The target is a Roadblock/LC7 family protein from Myxococcota, or possibly one domain of it. The binder is a 125-residue nanobody.

Target sequence: MFKEQIQKVVDALGNGYGGIIMGLDGIAVDSYVRDSGGFDINIVTMEFSFILTQVTKAAETLKIGGLEELVVKAEQLVLVMRMINEQYFLAVALPPDGNLGKCRFLMRLTAPKLLSELI

Starting nanobody: QVQLQESGGGLVQAGGSLRLSCAASGRLDSRYQVGWFRKAPGKEREFVAAIDFADDSTYYADSVKGRFAFSRDNAKNTVYLQMNSLKPEDTAVYYCVAVRDRGGSSSRGYASVYWGQGTQVTVSS

Backbone model:
């Protein structure tokens, strides 16, 4: 169920590296790798999960509402992270020339489908 | 709450054109993305095209690039998919979908997703 939903998003991108459902504690629930792109998606996403946690805390402190998504655009990698609920997020990794807008659209459609399956 | 109604499907010869419409019952402001998916018999639902209402940027599946074009009419609260150079492979039920982030006031997920009922497109050879 989880892997299939991740795979649909990643494969639809054409050149997506992979995707992962992870808790804010850095523990993966499930993942799908299409092409690693020279990266371990678990390690990359775990490192940014700690930053995502800090962004969530900052949003609470500033009273700007709950975090919805975080995008990391770097020279060698794009990582899109979208909150599923308060504990879990969906992340998808793309090459720098990947279609970010398409990725964000597909992830917005997919995250609610995952919600009922996570505790 | 948004309800979506597709129209404009039908039977068309290969090489022909159709224009699909998706009318929304609620206002689609700049926080929405609106898209089209299609489902052919024996296949899973697949992405076709989307538009981001924030800046009107459009995204297409590789199989339809250059043939399909997305547009909208804000006054009618309607989006359109112009489908040209249709192929038998384009035969499917086409679904309109609207999605937005909730803005942090709901206990259910961080996005709201609204699907239409679908409109049949049949391309004969």
């Amino acid at each position: 169920m989880f892997k299939e939903q991740i795979q649909k998003v990643v494969d639809a991108l054409g050149n997506g590296y992979g995707g992962i459902i992870m808790g804010l504690d850095g523990i993966a629930v499930d993942s799908y790798v299409r092409d690693s792109g020279g990266f371990d998606i678990n390690i990359v996403t775990m490192e940014f999960s700690f930053i995502l946690t800090q962004v969530t805390k900052a949003a609470e402190t500033l009273k700007i509402g709950g975090l919805e998504e975080l995008v990391v655009k770097a020279e060698q990698l794009v990582l899109v992270m979208r909150m599923i609920n308060e504990q879990y997020f969906l992340a998808v990794a793309l090459p720098p020339d990947g279609n970010l807008g398409k990725c964000r659209f597909l992830m917005r459609l997919t995250a609610p489908k995952l919600l009922s399956e996570l505790i | 709450q948004v309800q979506l109604q597709e129209s404009g499907g039908g039977l068309v010869q290969a090489g022909g054109s159709l224009r699909l419409s998706c009318a929304a019952s609620g206002r689609l402001d700049s926080r929405y993305q609106v898209g089209w998916f299609r489902k052919a018999p024996g296949k899973e639902r697949e992405f076709v095209a989307a538009i981001d209402f924030a800046d009107d940027s459009t995204y297409y599946a590789d199989s339809v690039k250059g043939r399909f074009a997305f547009s909208r009419d804000n006054a009618k609260n309607t989006v359109y998919l112009q489908m040209n150079s249709l192929k038998p492979e384009d035969t499917a039920v086409y679904y309109c979908v609207a999605v937005r982030d909730r803005g942090g006031s709901s206990s259910r997920g961080y996005a709201s997703v609204y699907w239409g009922q679908g409109t049949q497109v049949t391309v004969s050879s």

The site spans a helical face carrying target Phe105, Leu106, Arg108 and Leu109, with Glu68 and the stretch from Arg82 to Glu86 beside it. Numbering is sequential along each chain, not an antibody scheme, and all edits are in the binder. All structures and binding outcomes here are computed, with no affinity measurements behind them. Each design is made from, and compared with, the best so far, called the working design.

## Design 1

The G35K/D101R variant shows much poorer predicted binding. No reliable pose emerges. In CDR1, Gly35 only grazes target Phe105, while CDR3's Asp101 forms salt bridges with target Arg82 and Arg108 despite lying near target Glu68. Lysine may crowd the aromatic ring, and arginine may be repelled by those former partners.

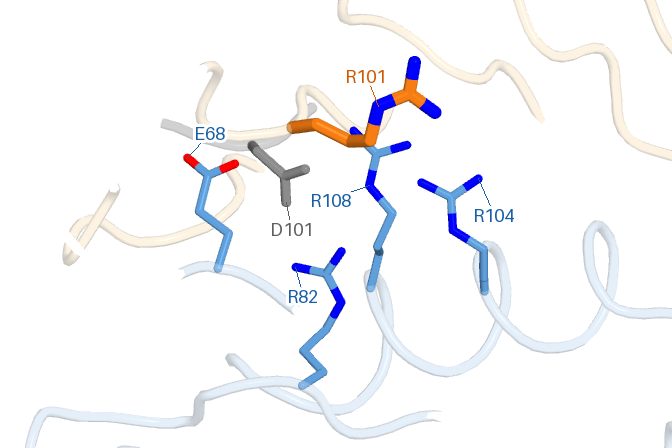
D101R is overlaid on the earlier pose near target Glu68, Arg82 and Arg108, with the old side chain gray, the new one orange and target residues blue. The close-ups each come from a single predicted structure, whose polar contacts are dashed; a bond that most other predictions lack is treated as absent in the text.

## Design 2

Y59R/D101T is predicted to weaken binding sharply. The model cannot place this binder with confidence. Tyr59 in CDR2 lies against target Gly101 and Lys102, so arginine there could meet a like charge. Threonine also gives up the salt bridges of binder Asp101, and the two effects cannot be separated.

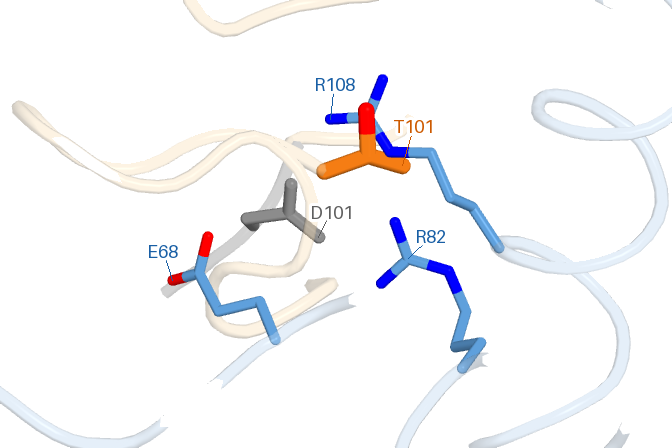
D101T is overlaid on the earlier pose beside target Glu68, Arg82 and Arg108.

## Design 3

Against the working design, A50P/V97W likely loses on binding by a wide margin. Its pose is unresolved. Ala50 in CDR2 and Val97 in CDR3 both rest on target Phe105. Tryptophan may overfill that space, and proline may distort the strand that supports it.

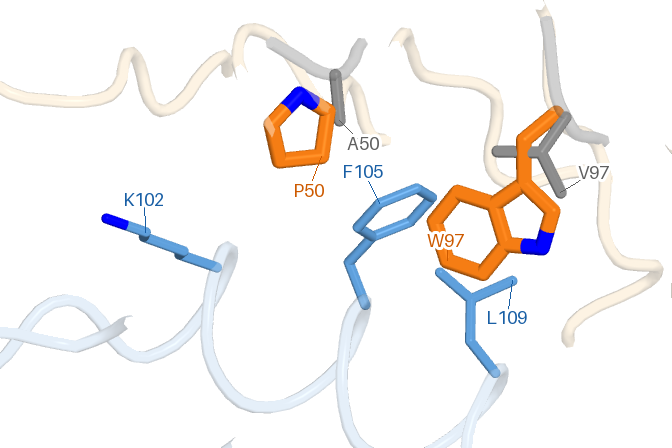
A50P/V97W is overlaid on the earlier pose with target Lys102, Phe105 and Leu109.

## Design 4

The G103N/V113K variant shows far weaker computed binding. It yields no dependable pose. Both positions are in CDR3, where Gly103 brushes target Glu68 and Val113 sits against target Leu109. Lysine plausibly puts a charge into a nonpolar contact, while asparagine may restrict the loop.

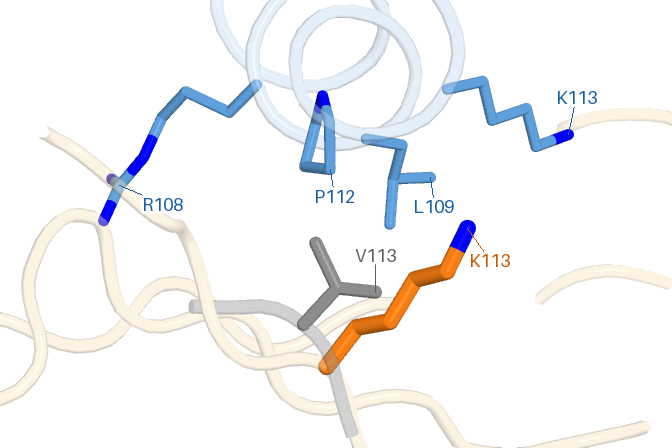
V113K is shown with target Arg108, Leu109 and Pro112.

## Design 5

Q33S/D101E strengthens predicted binding. In CDR1, Ser33 keeps the glutamine's contact with target Phe105 and its hydrogen bond to target Arg108, but no longer packs against that arginine. Binder Glu101 retains both salt bridges and adds packing on target Arg108, though it stays near target Glu68. Either the compact serine or the longer acid may fit better. Both edits enter the working design.

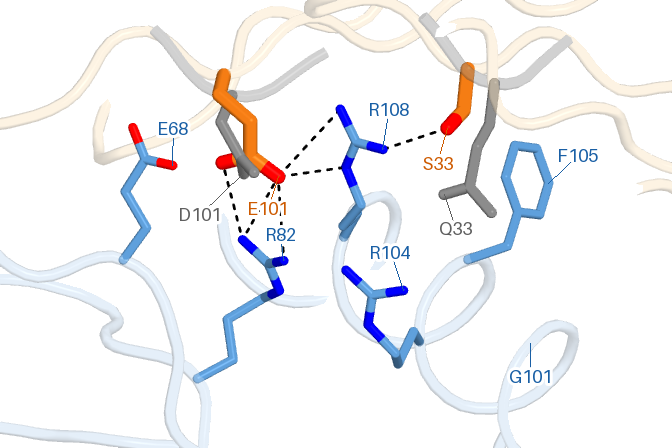
Q33S/D101E is shown with target Glu68, Arg82, Phe105 and Arg108.

## Design 6

Against the working design, Y59S/R108S likely wins on binding by a large margin. Ser59 touches target Gly101 as tyrosine did, and the backbone of neighboring binder Tyr60 gains a hydrogen bond to target Asn99. The smaller residue may allow a closer approach. In CDR3, binder Arg108 only skimmed target Leu115, and its replacement has no lasting contact, though shedding a positive charge could help near this arginine-rich site. Both edits are kept.

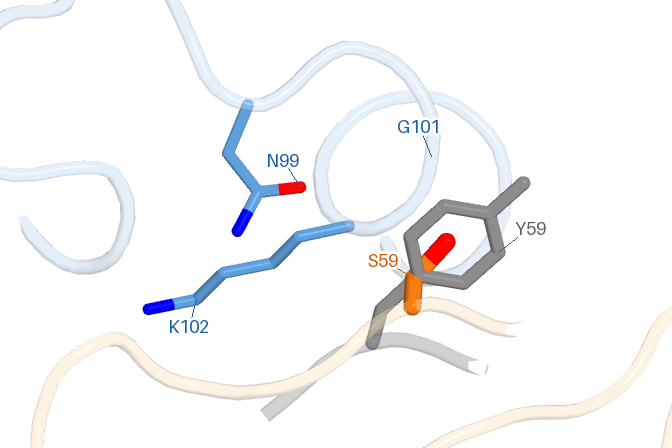
Y59S is shown beside target Asn99, Gly101 and Lys102.

## Design 7

The S33T/Y110D variant shows poorer predicted binding. Thr33 preserves the serine's contacts and adds packing on target Arg108. In CDR3, Tyr110 lies on target Leu115, whereas aspartate finds no stable partner. Losing that nonpolar contact is the likelier cost, though neither edit is tested alone.

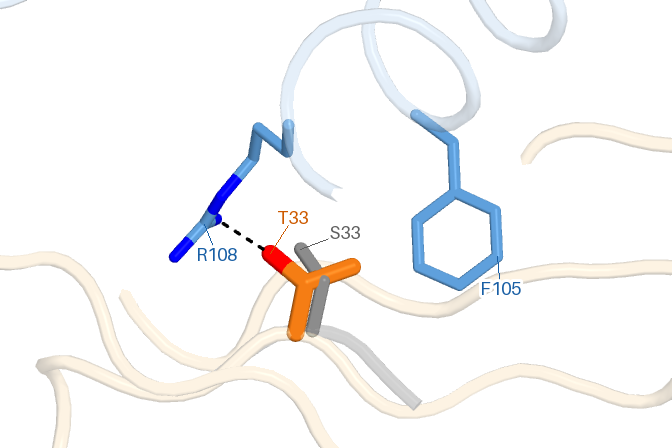
S33T is shown against target Phe105 and Arg108.

## Design 8

V99Q/R102V is expected to weaken binding. In CDR3, Val99 packs against target Arg108 and Leu109. Glutamine keeps both contacts, reaches target Phe105 and adds hydrogen bonds, including to the backbone of target Phe105 and Leu109. Binder Val102 loses the arginine's faint contact with target Glu68. These contacts do not explain the decline, although burying a polar amide may cost more than its bonds repay.

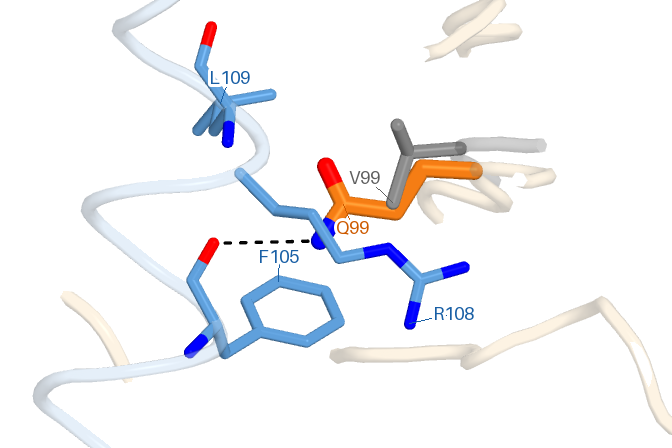
V99Q is shown among target Phe105, Arg108 and Leu109.

## Design 9

Against the working design, E101N/S107Y likely wins on binding. Binder Asn101 gives up both salt bridges but also escapes the like charge of target Glu68. In CDR3, Ser107 had no persistent contact, while Tyr107 lies across target Met83, Asn85 and Glu86. Binder Ser106 gains packing and a hydrogen bond at the backbone of target Gly66, and binder Ser108 bonds to target Arg82. The ring may help seat this whole stretch of loop. Both edits are carried forward.

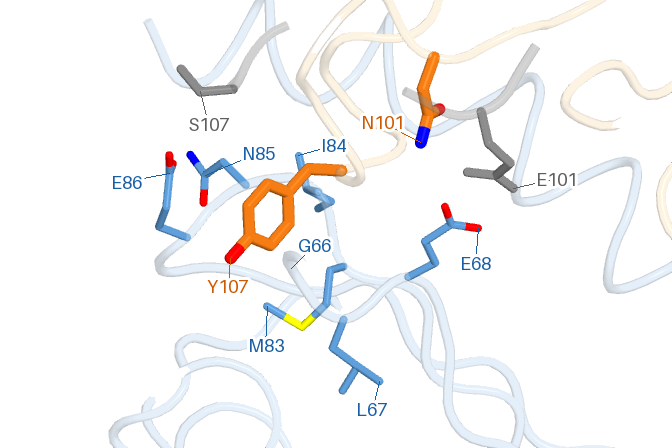
E101N/S107Y is shown with target Glu68, Met83, Asn85 and Glu86.

## Design 10

The R31K/Y32W variant shows weaker modelled binding. In CDR1, Lys31 trades the arginine's backbone hydrogen bond with target Arg108 for a salt bridge to target Glu68. Trp32 loses the tyrosine's light touch on target Arg108. Other contacts appear, including a salt bridge from binder Asp52 to that arginine, but binder Ser106 and Ser108 lose their bonds to target Gly66 and Arg82. The disturbance of CDR3 may outweigh the gains.

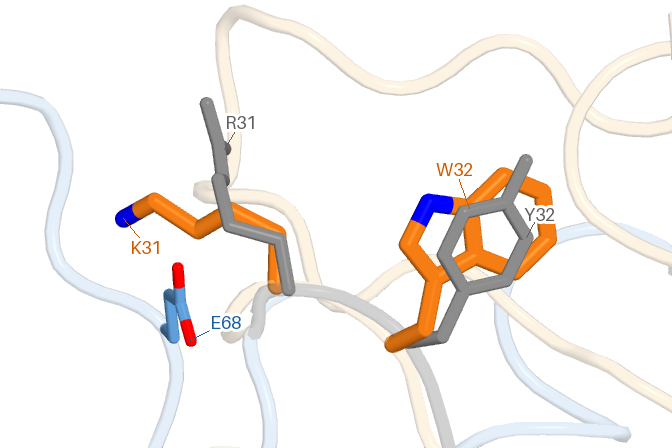
R31K/Y32W is shown with target Glu68.

## Design 11

Y107S/S108Y lowers predicted binding. Binder Ser107 loses the ring's contacts, while Tyr108 settles on target Gly66, Leu67, Asn85 and Glu86. The serine it replaces had bonded to target Arg82 and, backbone to backbone, to target Met83. Those bonds disappear, as do the links from binder Ser106 to target Gly66 and binder Gly109 to target Ile84. Moving the ring apparently keeps some packing at the expense of backbone pairing.

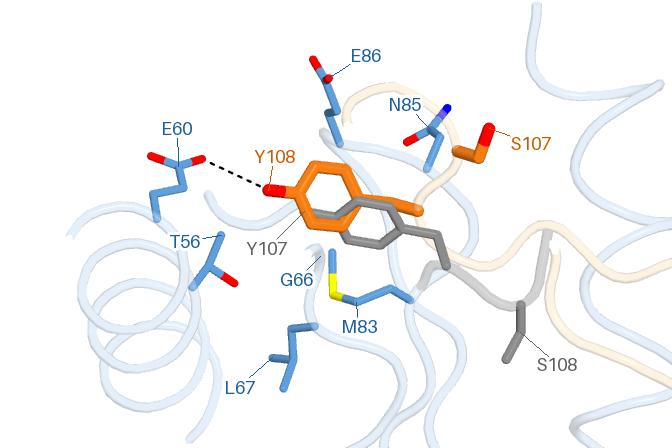
Y107S/S108Y is shown near target Gly66, Leu67, Asn85 and Glu86, with the old binder overlaid on the new pose.

## Design 12

Against the working design, A50M/G109F likely loses heavily on binding. No trustworthy pose is found. Binder Ala50 contacts target Phe105, and binder Gly109 pairs its backbone with target Ile84. Methionine may be too large for the first site, and phenylalanine may block the close approach at the second.

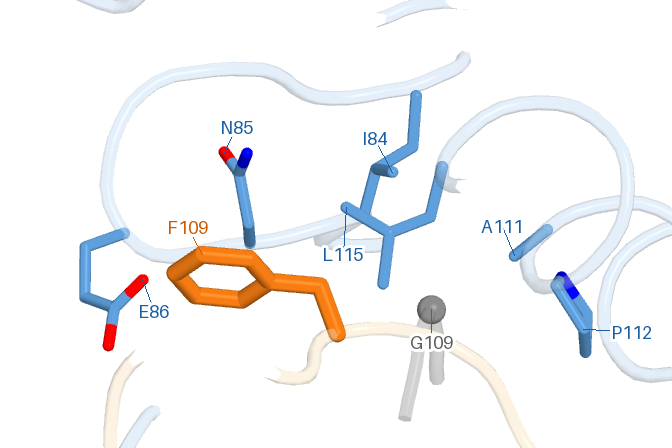
G109F is overlaid on the earlier pose near target Ile84, Asn85 and Leu115.

## Design 13

The S59T/Y107G variant shows much poorer predicted binding. Binder Thr59 keeps its contact with target Gly101 and adds target Lys102. Binder Gly107 offers nothing in place of the ring, and the bonds from binder Ser106 and Ser108 to target Gly66 and Arg82 vanish. This suggests that tyrosine supports its neighbors as well as its own contacts.

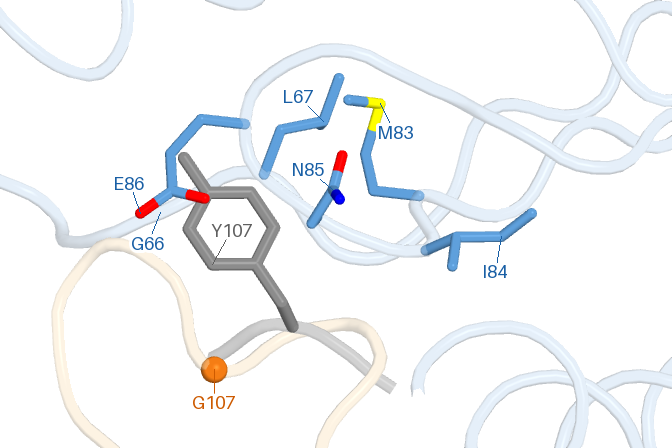
Y107G is shown beside target Met83, Asn85 and Glu86.

## Design 14

R100E/Y107I greatly weakens computed binding. In CDR3, Arg100 had only brushed target Arg108, and neither Glu100 nor Ile107 holds a contact. The pose shifts, and binder Asp52 and Val99 gain contacts with target Arg108 and Phe105, respectively, while the same two serine bonds are lost. A branched aliphatic side chain seems a poor substitute for the flat ring, though the charge reversal may contribute.

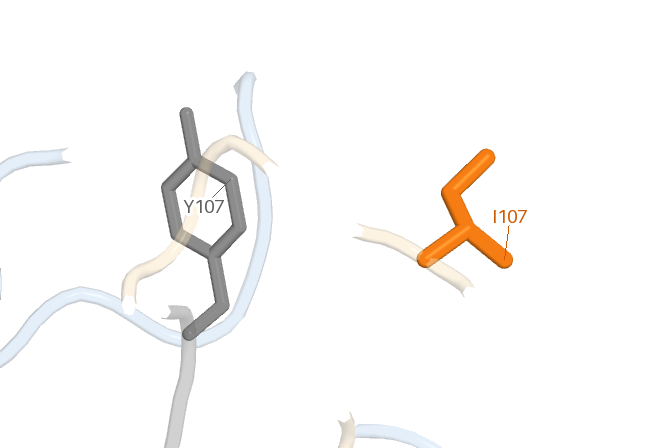
Y107I is shown with the old binder overlaid on the new pose and no target residue near enough to draw.

## Design 15

Against the working design, Y107F/S108T likely loses on binding by a wide margin. Binder Phe107 leaves the tyrosine's site and only grazes target Leu115. Binder Thr108 keeps none of the serine's contacts, and binder Ser106 and Gly109 lose their bonds to target Gly66 and Ile84. Either the missing hydroxyl or the added methyl could unseat the loop.

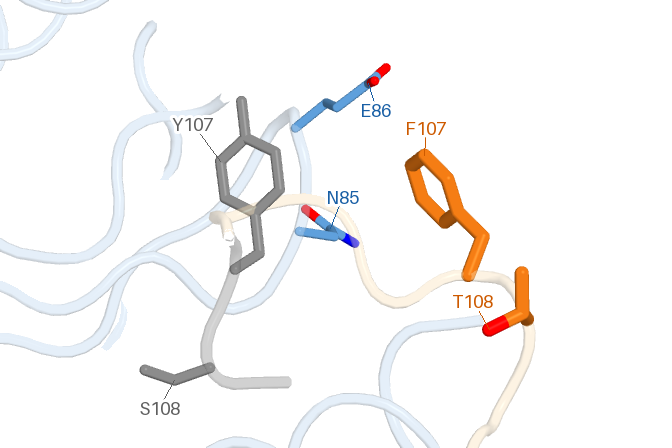
Y107F/S108T is shown near target Asn85 and Glu86, with the old binder overlaid on the new pose.

## Design 16

The Y32N/G35I variant shows far poorer predicted binding. The complex cannot be modelled reliably. Binder Tyr32 and Gly35 make only marginal contact, with target Arg108 and Phe105, respectively. As with lysine earlier, a large side chain at position 35 may leave too little room for the target's ring.

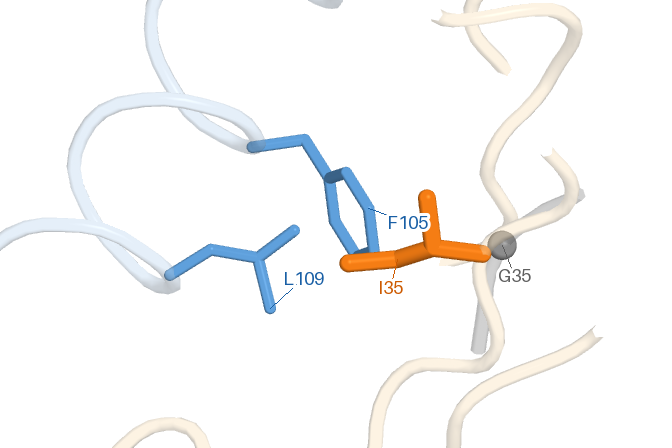
G35I is overlaid on the earlier pose next to target Phe105 and Leu109.

## What the predictions favor

Design 9 is the best overall, carrying Q33S/Y59S/D101N/S107Y/R108S relative to the start. Its predicted binding is far better than the starting nanobody's, and its interface is modelled with confidence.

Final nanobody: QVQLQESGGGLVQAGGSLRLSCAASGRLDSRYSVGWFRKAPGKEREFVAAIDFADDSTSYADSVKGRFAFSRDNAKNTVYLQMNSLKPEDTAVYYCVAVRNRGGSSYSGYASVYWGQGTQVTVSS

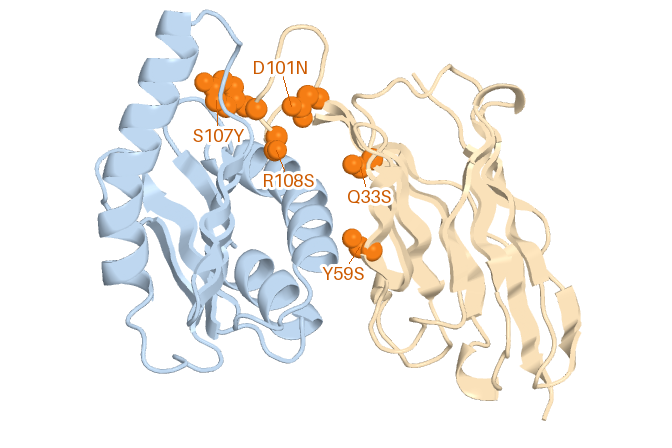
The final complex shows the target in pale blue, the binder in pale orange and side chains that differ from the start as orange spheres.

Because edits come in pairs, single-position preferences are inferences. The predictions favor a nonpolar surface around target Phe105, Leu106 and Leu109, supplied by binder Phe37, Phe47, Ala50, Val97, Val99 and Val113, with glycine leaving room at position 35. Small polar residues suit the margins: binder Ser33 bonds to target Arg108, and Ser59 sits beside the bonds from binder Tyr60 and Asp62 to target Asn99. Binder Asp52 pairs with target Arg104, while binder position 101 can do without a charge.

The second anchor is CDR3 against target Gly66 and Arg82 through Glu86. Here the models prefer tyrosine at binder position 107 for packing, Ser106, Ser108 and Gly109 for close hydrogen bonding, and Tyr110 against target Leu115. They argue against adding bulk around target Phe105, putting polar or charged groups into the nonpolar patch, and replacing or moving binder Tyr107, even when new contacts appear elsewhere.